# Recognizing a strand and a helix: a nanobody against a molybdopterin synthase subunit

A site made of a strand and a neighboring helix asks two different things of a binder. The strand offers backbone hydrogen bonds between greasy side chains, while the helix offers polar and acidic groups that are already well satisfied by water. The molybdopterin synthase sulfur carrier subunit from Bacteroidota poses this problem to a nanobody. All structures and binding effects described here are predicted by a model and are not experimental results.

Target: MELLIFGSLTDIIGKNSLVLEAPNNTEQLKKSLLEQYPGLAQAHYFLAINKIMVHDNQPLQEGDVVALMPAFSGG

Starting nanobody: QVQLVESGGGLVQAGGSLRLSCAASRRLSEDDGMAWFRQAPGKEREFVAKIRWSRGTTTYGDSVKGRFTISRDKGKNTVYLQMDSLKPEDTAVYYCAANALYILSDSAEYYSYWGQGTQVTVSS

Here is the predicted structure of the unmutated complex.
Amino acid sequence: MELLIFGSLTDIIGKNSLVLEAPNNTEQLKKSLLEQYPGLAQAHYFLAINKIMVHDNQPLQEGDVVALMPAFSGG
Amino acid sequence: QVQLVESGGGLVQAGGSLRLSCAASRRLSEDDGMAWFRQAPGKEREFVAKIRWSRGTTTYGDSVKGRFTISRDKGKNTVYLQMDSLKPEDTAVYYCAANALYILSDSAEYYSYWGQGTQVTVSS
């Protein structure tokens, strides 16, 4: 799975992309990201899977491209 | 946050065996990656082996493949490195490392949590 990181999130994570074995789902991905990068606790972001924004827990598969995108307050 | 504590290092003759242990301070999750690295004096840290906690997927560095085995005991939150057929060039400080994501790269830069290291010395 490829993880693409955008905007201010690159300052927190220190990279613009990561290649990893896919977690089972997006909730697990968010938990693992927070554990690895505690600075994400202070950030608002959303996920897109293969260019489609997702709001609820979704399954992940190898070969997915997941984007972490900053969410601005006031949006 | 996770704290990692290595044990099992020591002095051993060439051809001998040692088992290293790495105990984690919290229950490891499905996506946690645990790895062993080693560093000899004056050298860069070298990848030794890694394991995905829940799935048991393993990867080995070329210099240890076939001689070293990484394993885990989920009940004890512990990762092991069984080192067989030890050679003098295996002499190093061995470090346990953890990543909450199973990153495909073997680079040390992706690991945020490190133990203090345990010395392994292999005499000829």

Numbering is sequential along each chain. The nanobody's CDR3 runs along the target's strand at L18, V19 and L20, continues to E21, and reaches the helix at S32, E35 and Q36. CDR1 meets the helix and the preceding loop, and CDR2 approaches target E21, A22 and N24. Every substitution is in the nanobody, and each mutant is compared with the baseline, the best design up to that point.

## A100P + A108D

Predicted binding is weaker with A100P + A108D. In CDR3, A100 rests against the target helix and hydrogen-bonds through its backbone to S32 and Q36, whereas A108 has no steady contact. The mutant cannot be placed with confidence. Proline removes a backbone NH and restricts the loop, which may disturb this fit.

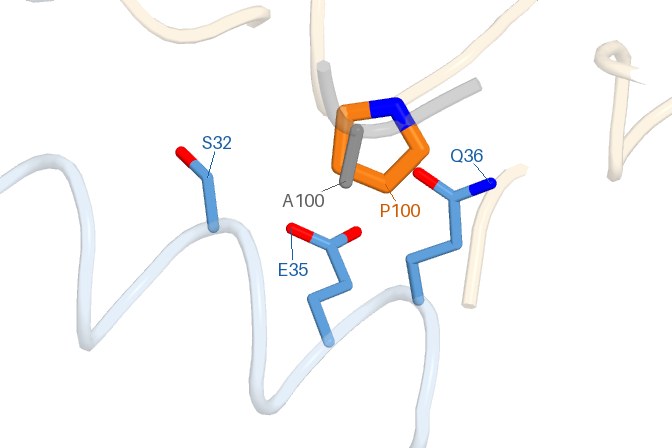
A100P beside target S32, E35 and Q36, with the old side chain gray, the new one orange and target residues blue. These views use one predicted model apiece and draw its polar contacts as dashes; some don't hold up in repeat predictions, and the text doesn't count them.

## S29D + I103D + S112D

S29D + I103D + S112D is expected to be a far weaker binder. In the baseline, S29 grazes target Q28, I103 lies against L18, and S112 hydrogen-bonds to Q36. No reliable pose emerges. Three extra carboxylates plausibly suit this acid-bearing site poorly, especially one facing a leucine.

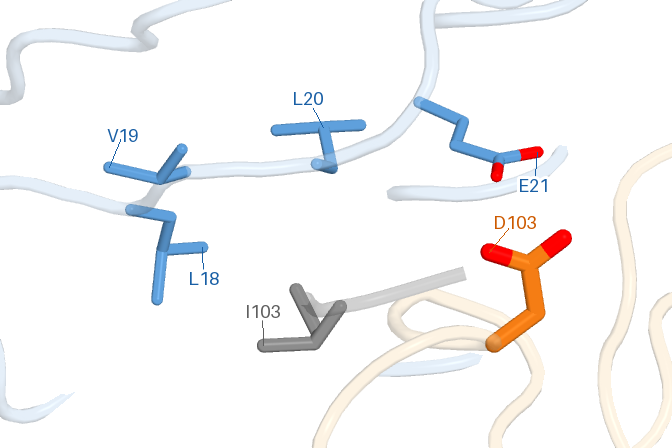
I103D, overlaid on the baseline pose, with target L18, V19, L20 and E21.

## Y102M + I103R + L104K

The predicted effect of Y102M + I103R + L104K is negative. Y102 and L104 pair backbone to backbone with target E21 and V19, while I103 and L104 cover the strand's hydrophobic side chains. The mutant's position is uncertain, but burying two positive charges there would probably be costly.

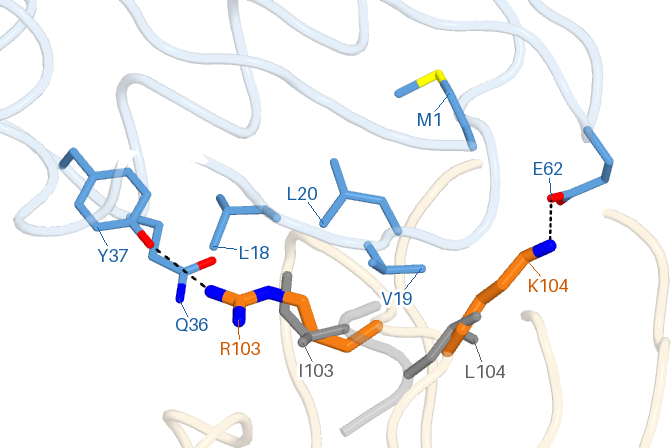
I103R and L104K near target L18, V19, L20 and Y37.

## D31E + Y110D

D31E + Y110D is inferior by the score. D31 in CDR1 contacts target P23 and hydrogen-bonds to Q28. Y110 in CDR3 covers K15 and L18 and bonds to Q36 through its backbone. With no dependable pose, either the longer acid or the missing ring could be responsible.

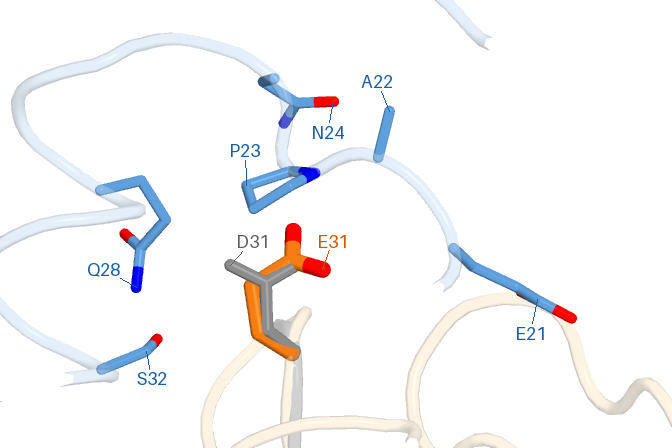
D31E near target P23, N24, Q28 and S32.

## L104F + S112G + Y113P

L104F + S112G + Y113P is predicted to bind more weakly, and its placement is unresolved. Phenylalanine adds bulk against target V19 and L20. Glycine and proline remove side chains at positions that hydrogen-bond to Q36 and the E35 backbone, and may also reshape the base of CDR3.

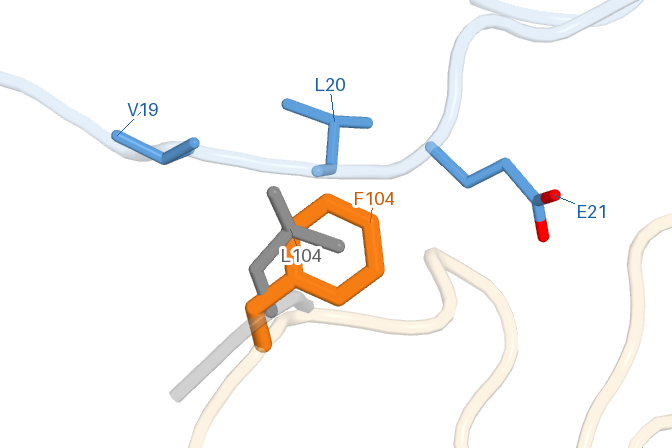
L104F beside target V19, L20 and E21.

## L101F + I103V + Y110I

With L101F + I103V + Y110I, predicted binding is much weaker. L101 normally nestles among target L20, S32 and Q36, while I103 and Y110 share L18. All three replacements are hydrophobic, yet no convincing complex forms in the model, suggesting that shape matters as well as greasiness.

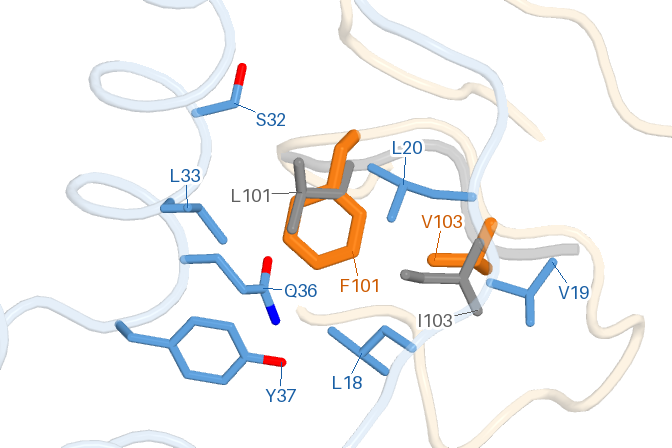
L101F and I103V among target L18, L20, S32 and Q36.

## R26K + N99S + Y102P

R26K + N99S + Y102P is expected to be a weaker binder. R26 in CDR1 forms a salt bridge with target E35, and N99 only brushes Q36. The mutant lacks a trustworthy pose. Proline is a plausible culprit, since it cannot donate a backbone hydrogen bond where Y102 pairs with E21.

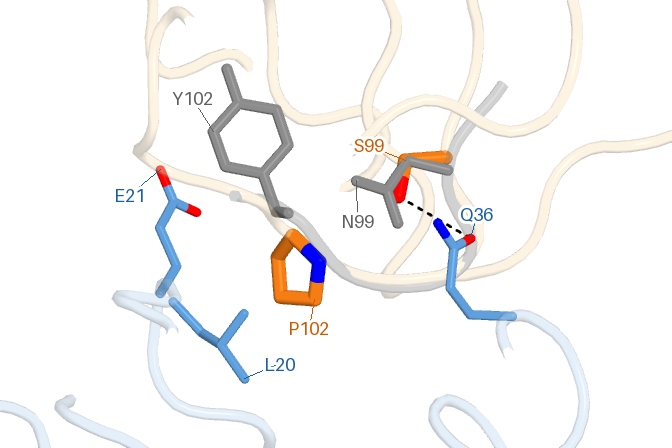
Y102P and N99S with target L20, E21 and Q36.

## I103W + S112Y

The predicted effect of I103W + S112Y is strongly negative. Large rings replace the side chains that meet target L18 and Q36, and the model finds no clear binding position. Crowding is a reasonable guess. The starting design remains the baseline.

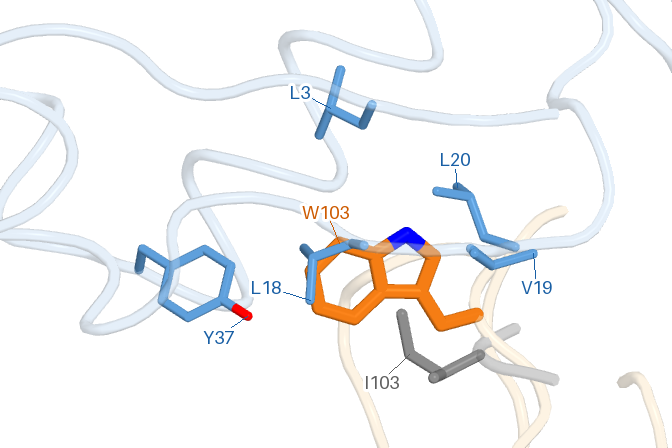
I103W, overlaid on the baseline pose, near target L18, L20 and Y37.

## D106T + S112N

D106T + S112N is far superior by the score and becomes the baseline. Position 106 has no steady contact before or after. N112 keeps serine's hydrogen bond to target Q36 and adds one to that residue's backbone, as suits a longer amide able to both donate and accept.

Elsewhere, nanobody R55 gains a salt bridge with target E62, L101 trades target L20 for L33, and A100 loses its hold on target S32. The added hydrogen bond is an attractive explanation, but D106T also removes a negative charge, and the two effects are not separated.

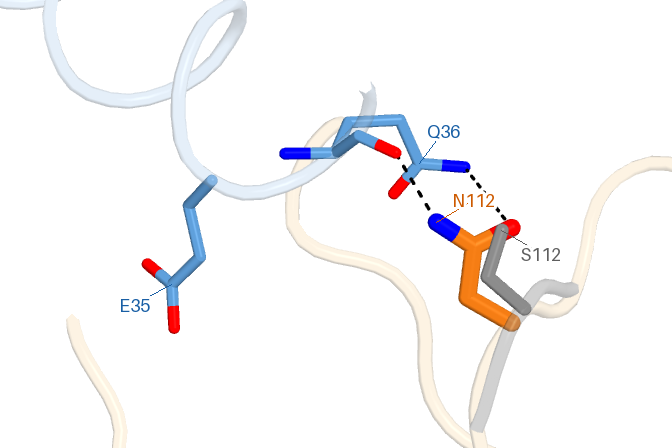
S112N beside target E35 and Q36.

## R26K + S29A + T57V

R26K + S29A + T57V is predicted to bind far more weakly. Lysine scarcely reaches target E35, so the salt bridge disappears. In CDR2, valine lacks the hydroxyl of T57, loses the hydrogen bond to E21 and retains only a glancing contact. Position 29 stays clear of the target. A100 regains its backbone bond to target S32, but this apparently cannot offset leaving two target acids less well partnered.

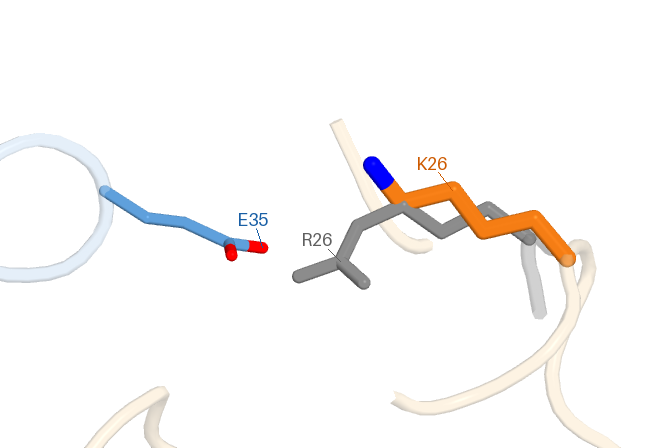
R26K beside target E35.

## L104P + Y110F

Predicted binding is far weaker for L104P + Y110F, which has no settled pose. Phenylalanine keeps a ring at the position facing target K15 and L18. Proline removes the NH at a position that pairs with the V19 backbone, which could break the strand pairing.

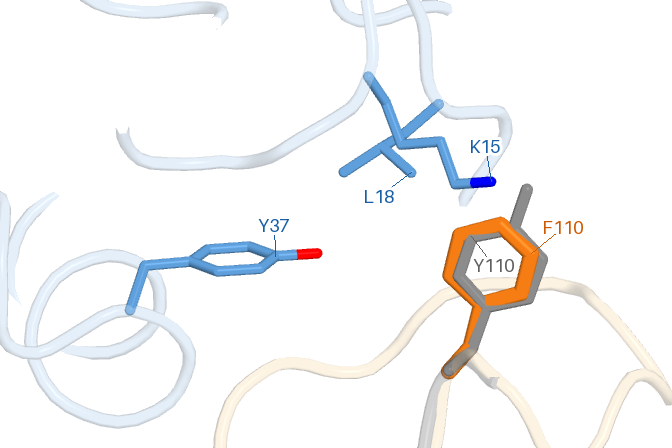
Y110F, overlaid on the baseline pose, with target K15, L18 and Y37.

## E30F + Y102F + I103A

E30F + Y102F + I103A is markedly inferior by the score. E30F removes a CDR1 hydrogen-bond partner for target N24, Y102F removes a hydroxyl near E21, and I103A shrinks the side chain covering L18. The pose is too uncertain to show which loss matters.

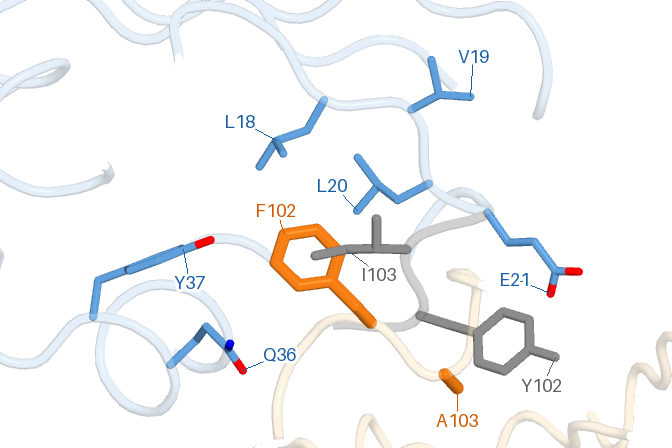
Y102F and I103A along target L18, V19, L20 and E21.

## I103V + Y110N

I103V + Y110N is expected to be a much weaker binder and cannot be reliably positioned. Both substitutions reduce the nonpolar surface available to target L18, which may leave that leucine poorly covered.

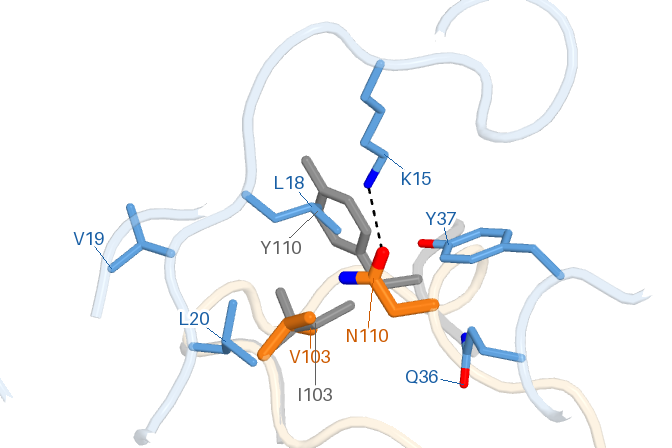
Y110N and I103V near target K15, L18 and Q36.

## N99Q + L101S

For N99Q + L101S, the predicted effect is strongly negative, with no firm pose. N99 sits at the fringe of target Q36, whereas L101 lies against S32, L33 and Q36. A small, polar serine would probably leave that space unfilled.

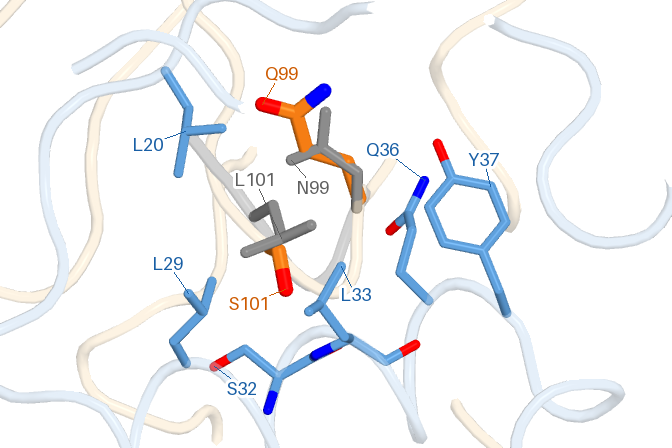
L101S and N99Q, overlaid on the baseline pose, near target L20, S32, L33 and Q36.

## A100Q + L104M

A100Q + L104M is predicted to bind more weakly. Q100 preserves alanine's contacts with target E35 and Q36. M104 keeps the strand pairing and packing and extends to E21, while L101 gains a backbone bond to Q36. However, the salt bridge from R26 to target E35 is lost, and this may outweigh the additions.

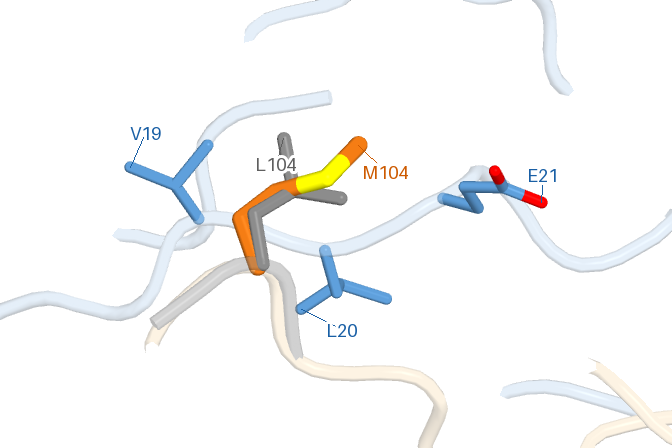
L104M beside target V19, L20 and E21.

## Y110F

On its own, Y110F makes predicted binding much weaker. The ring still covers target K15 and L18, and the backbone still bonds to Q36, so the contacts do not explain the drop. The result also means that proline need not be the cause of the decline in L104P + Y110F.

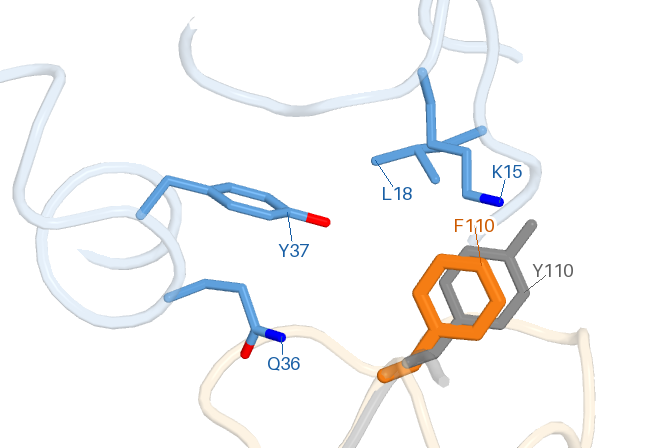
Y110F with target K15, L18, Q36 and Y37.

## N99Q

N99Q is predicted to bind more tightly and joins D106T + S112N in the baseline. Glutamine, like asparagine, only skims target Q36, but nanobody L101 recovers its contact with target L20. The benefit may therefore come indirectly, through the seating of CDR3. This result points to L101S as the damaging part of N99Q + L101S.

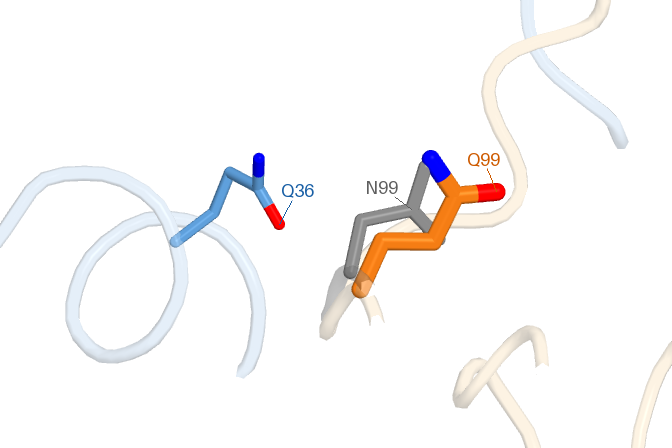
N99Q beside target Q36.

## D32Y + S54G + Y110F

Predicted binding is stronger with D32Y + S54G + Y110F, and all three are retained. Nanobody D32 in CDR1 holds a negative charge close to target E35. Tyrosine replaces that likely repulsion with packing and a hydrogen bond to the same glutamate. Position 54 in CDR2 has no steady contact either way, F110 keeps tyrosine's contacts, and L101 loses its packing against Q36.

D32Y is the likeliest source of the gain, although it is not tested alone. Y110F may be tolerated in this new setting, or its cost may simply be outweighed.

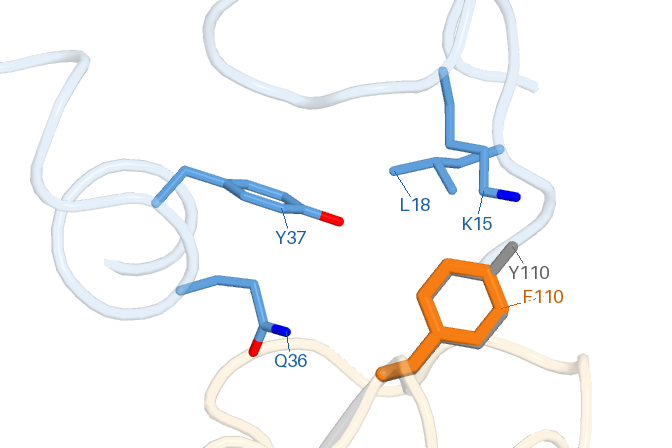
Y110F among target K15, L18, Q36 and Y37.

## The resulting design

The best design carries D32Y + S54G + N99Q + D106T + Y110F + S112N. It is expected to be a far stronger binder than the starting nanobody, and its interface is predicted with confidence.

Final nanobody: QVQLVESGGGLVQAGGSLRLSCAASRRLSEDYGMAWFRQAPGKEREFVAKIRWGRGTTTYGDSVKGRFTISRDKGKNTVYLQMDSLKPEDTAVYYCAAQALYILSTSAEFYNYWGQGTQVTVSS

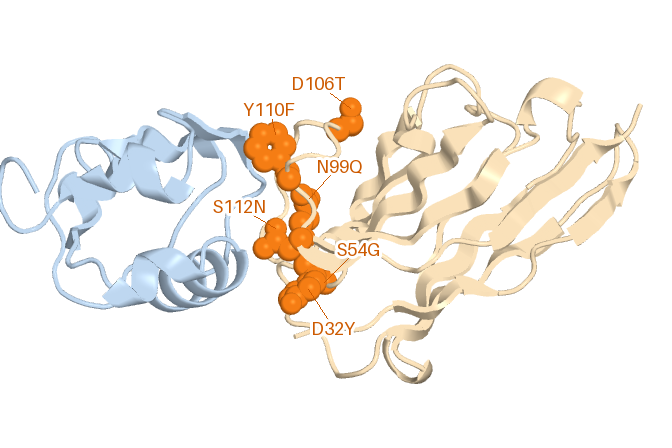
The final complex, with the target pale blue, the nanobody pale orange and side chains that differ from the start as orange spheres.

## What the target asks of a binder

Along the strand, the predictions favor an intact CDR3 backbone at positions 102 and 104, paired with target E21 and V19. Medium-sized aliphatic side chains supply the packing: L101 between strand and helix, I103 on target L18, and L104 on V19 and L20. An aromatic ring at 110 covers target K15 and L18, with nanobody E109 pairing with that lysine.

Around this core, the predictions favor complementary partners for polar groups. Nanobody R26 and Y32 serve target E35, R52 and T57 serve E21, R55 serves E62, and D31 serves Q28 and S32. Target Q36 is met by the amide of N112 and the backbones of A100 and F110, with glutamine preferred to asparagine at nearby position 99.

The predictions argue against acids near target E35, prolines in the contacting parts of CDR3, and charge or altered size in the aliphatic core, although most of this evidence comes from combined substitutions. Even a conservative change needs checking in its own setting, as Y110F shows.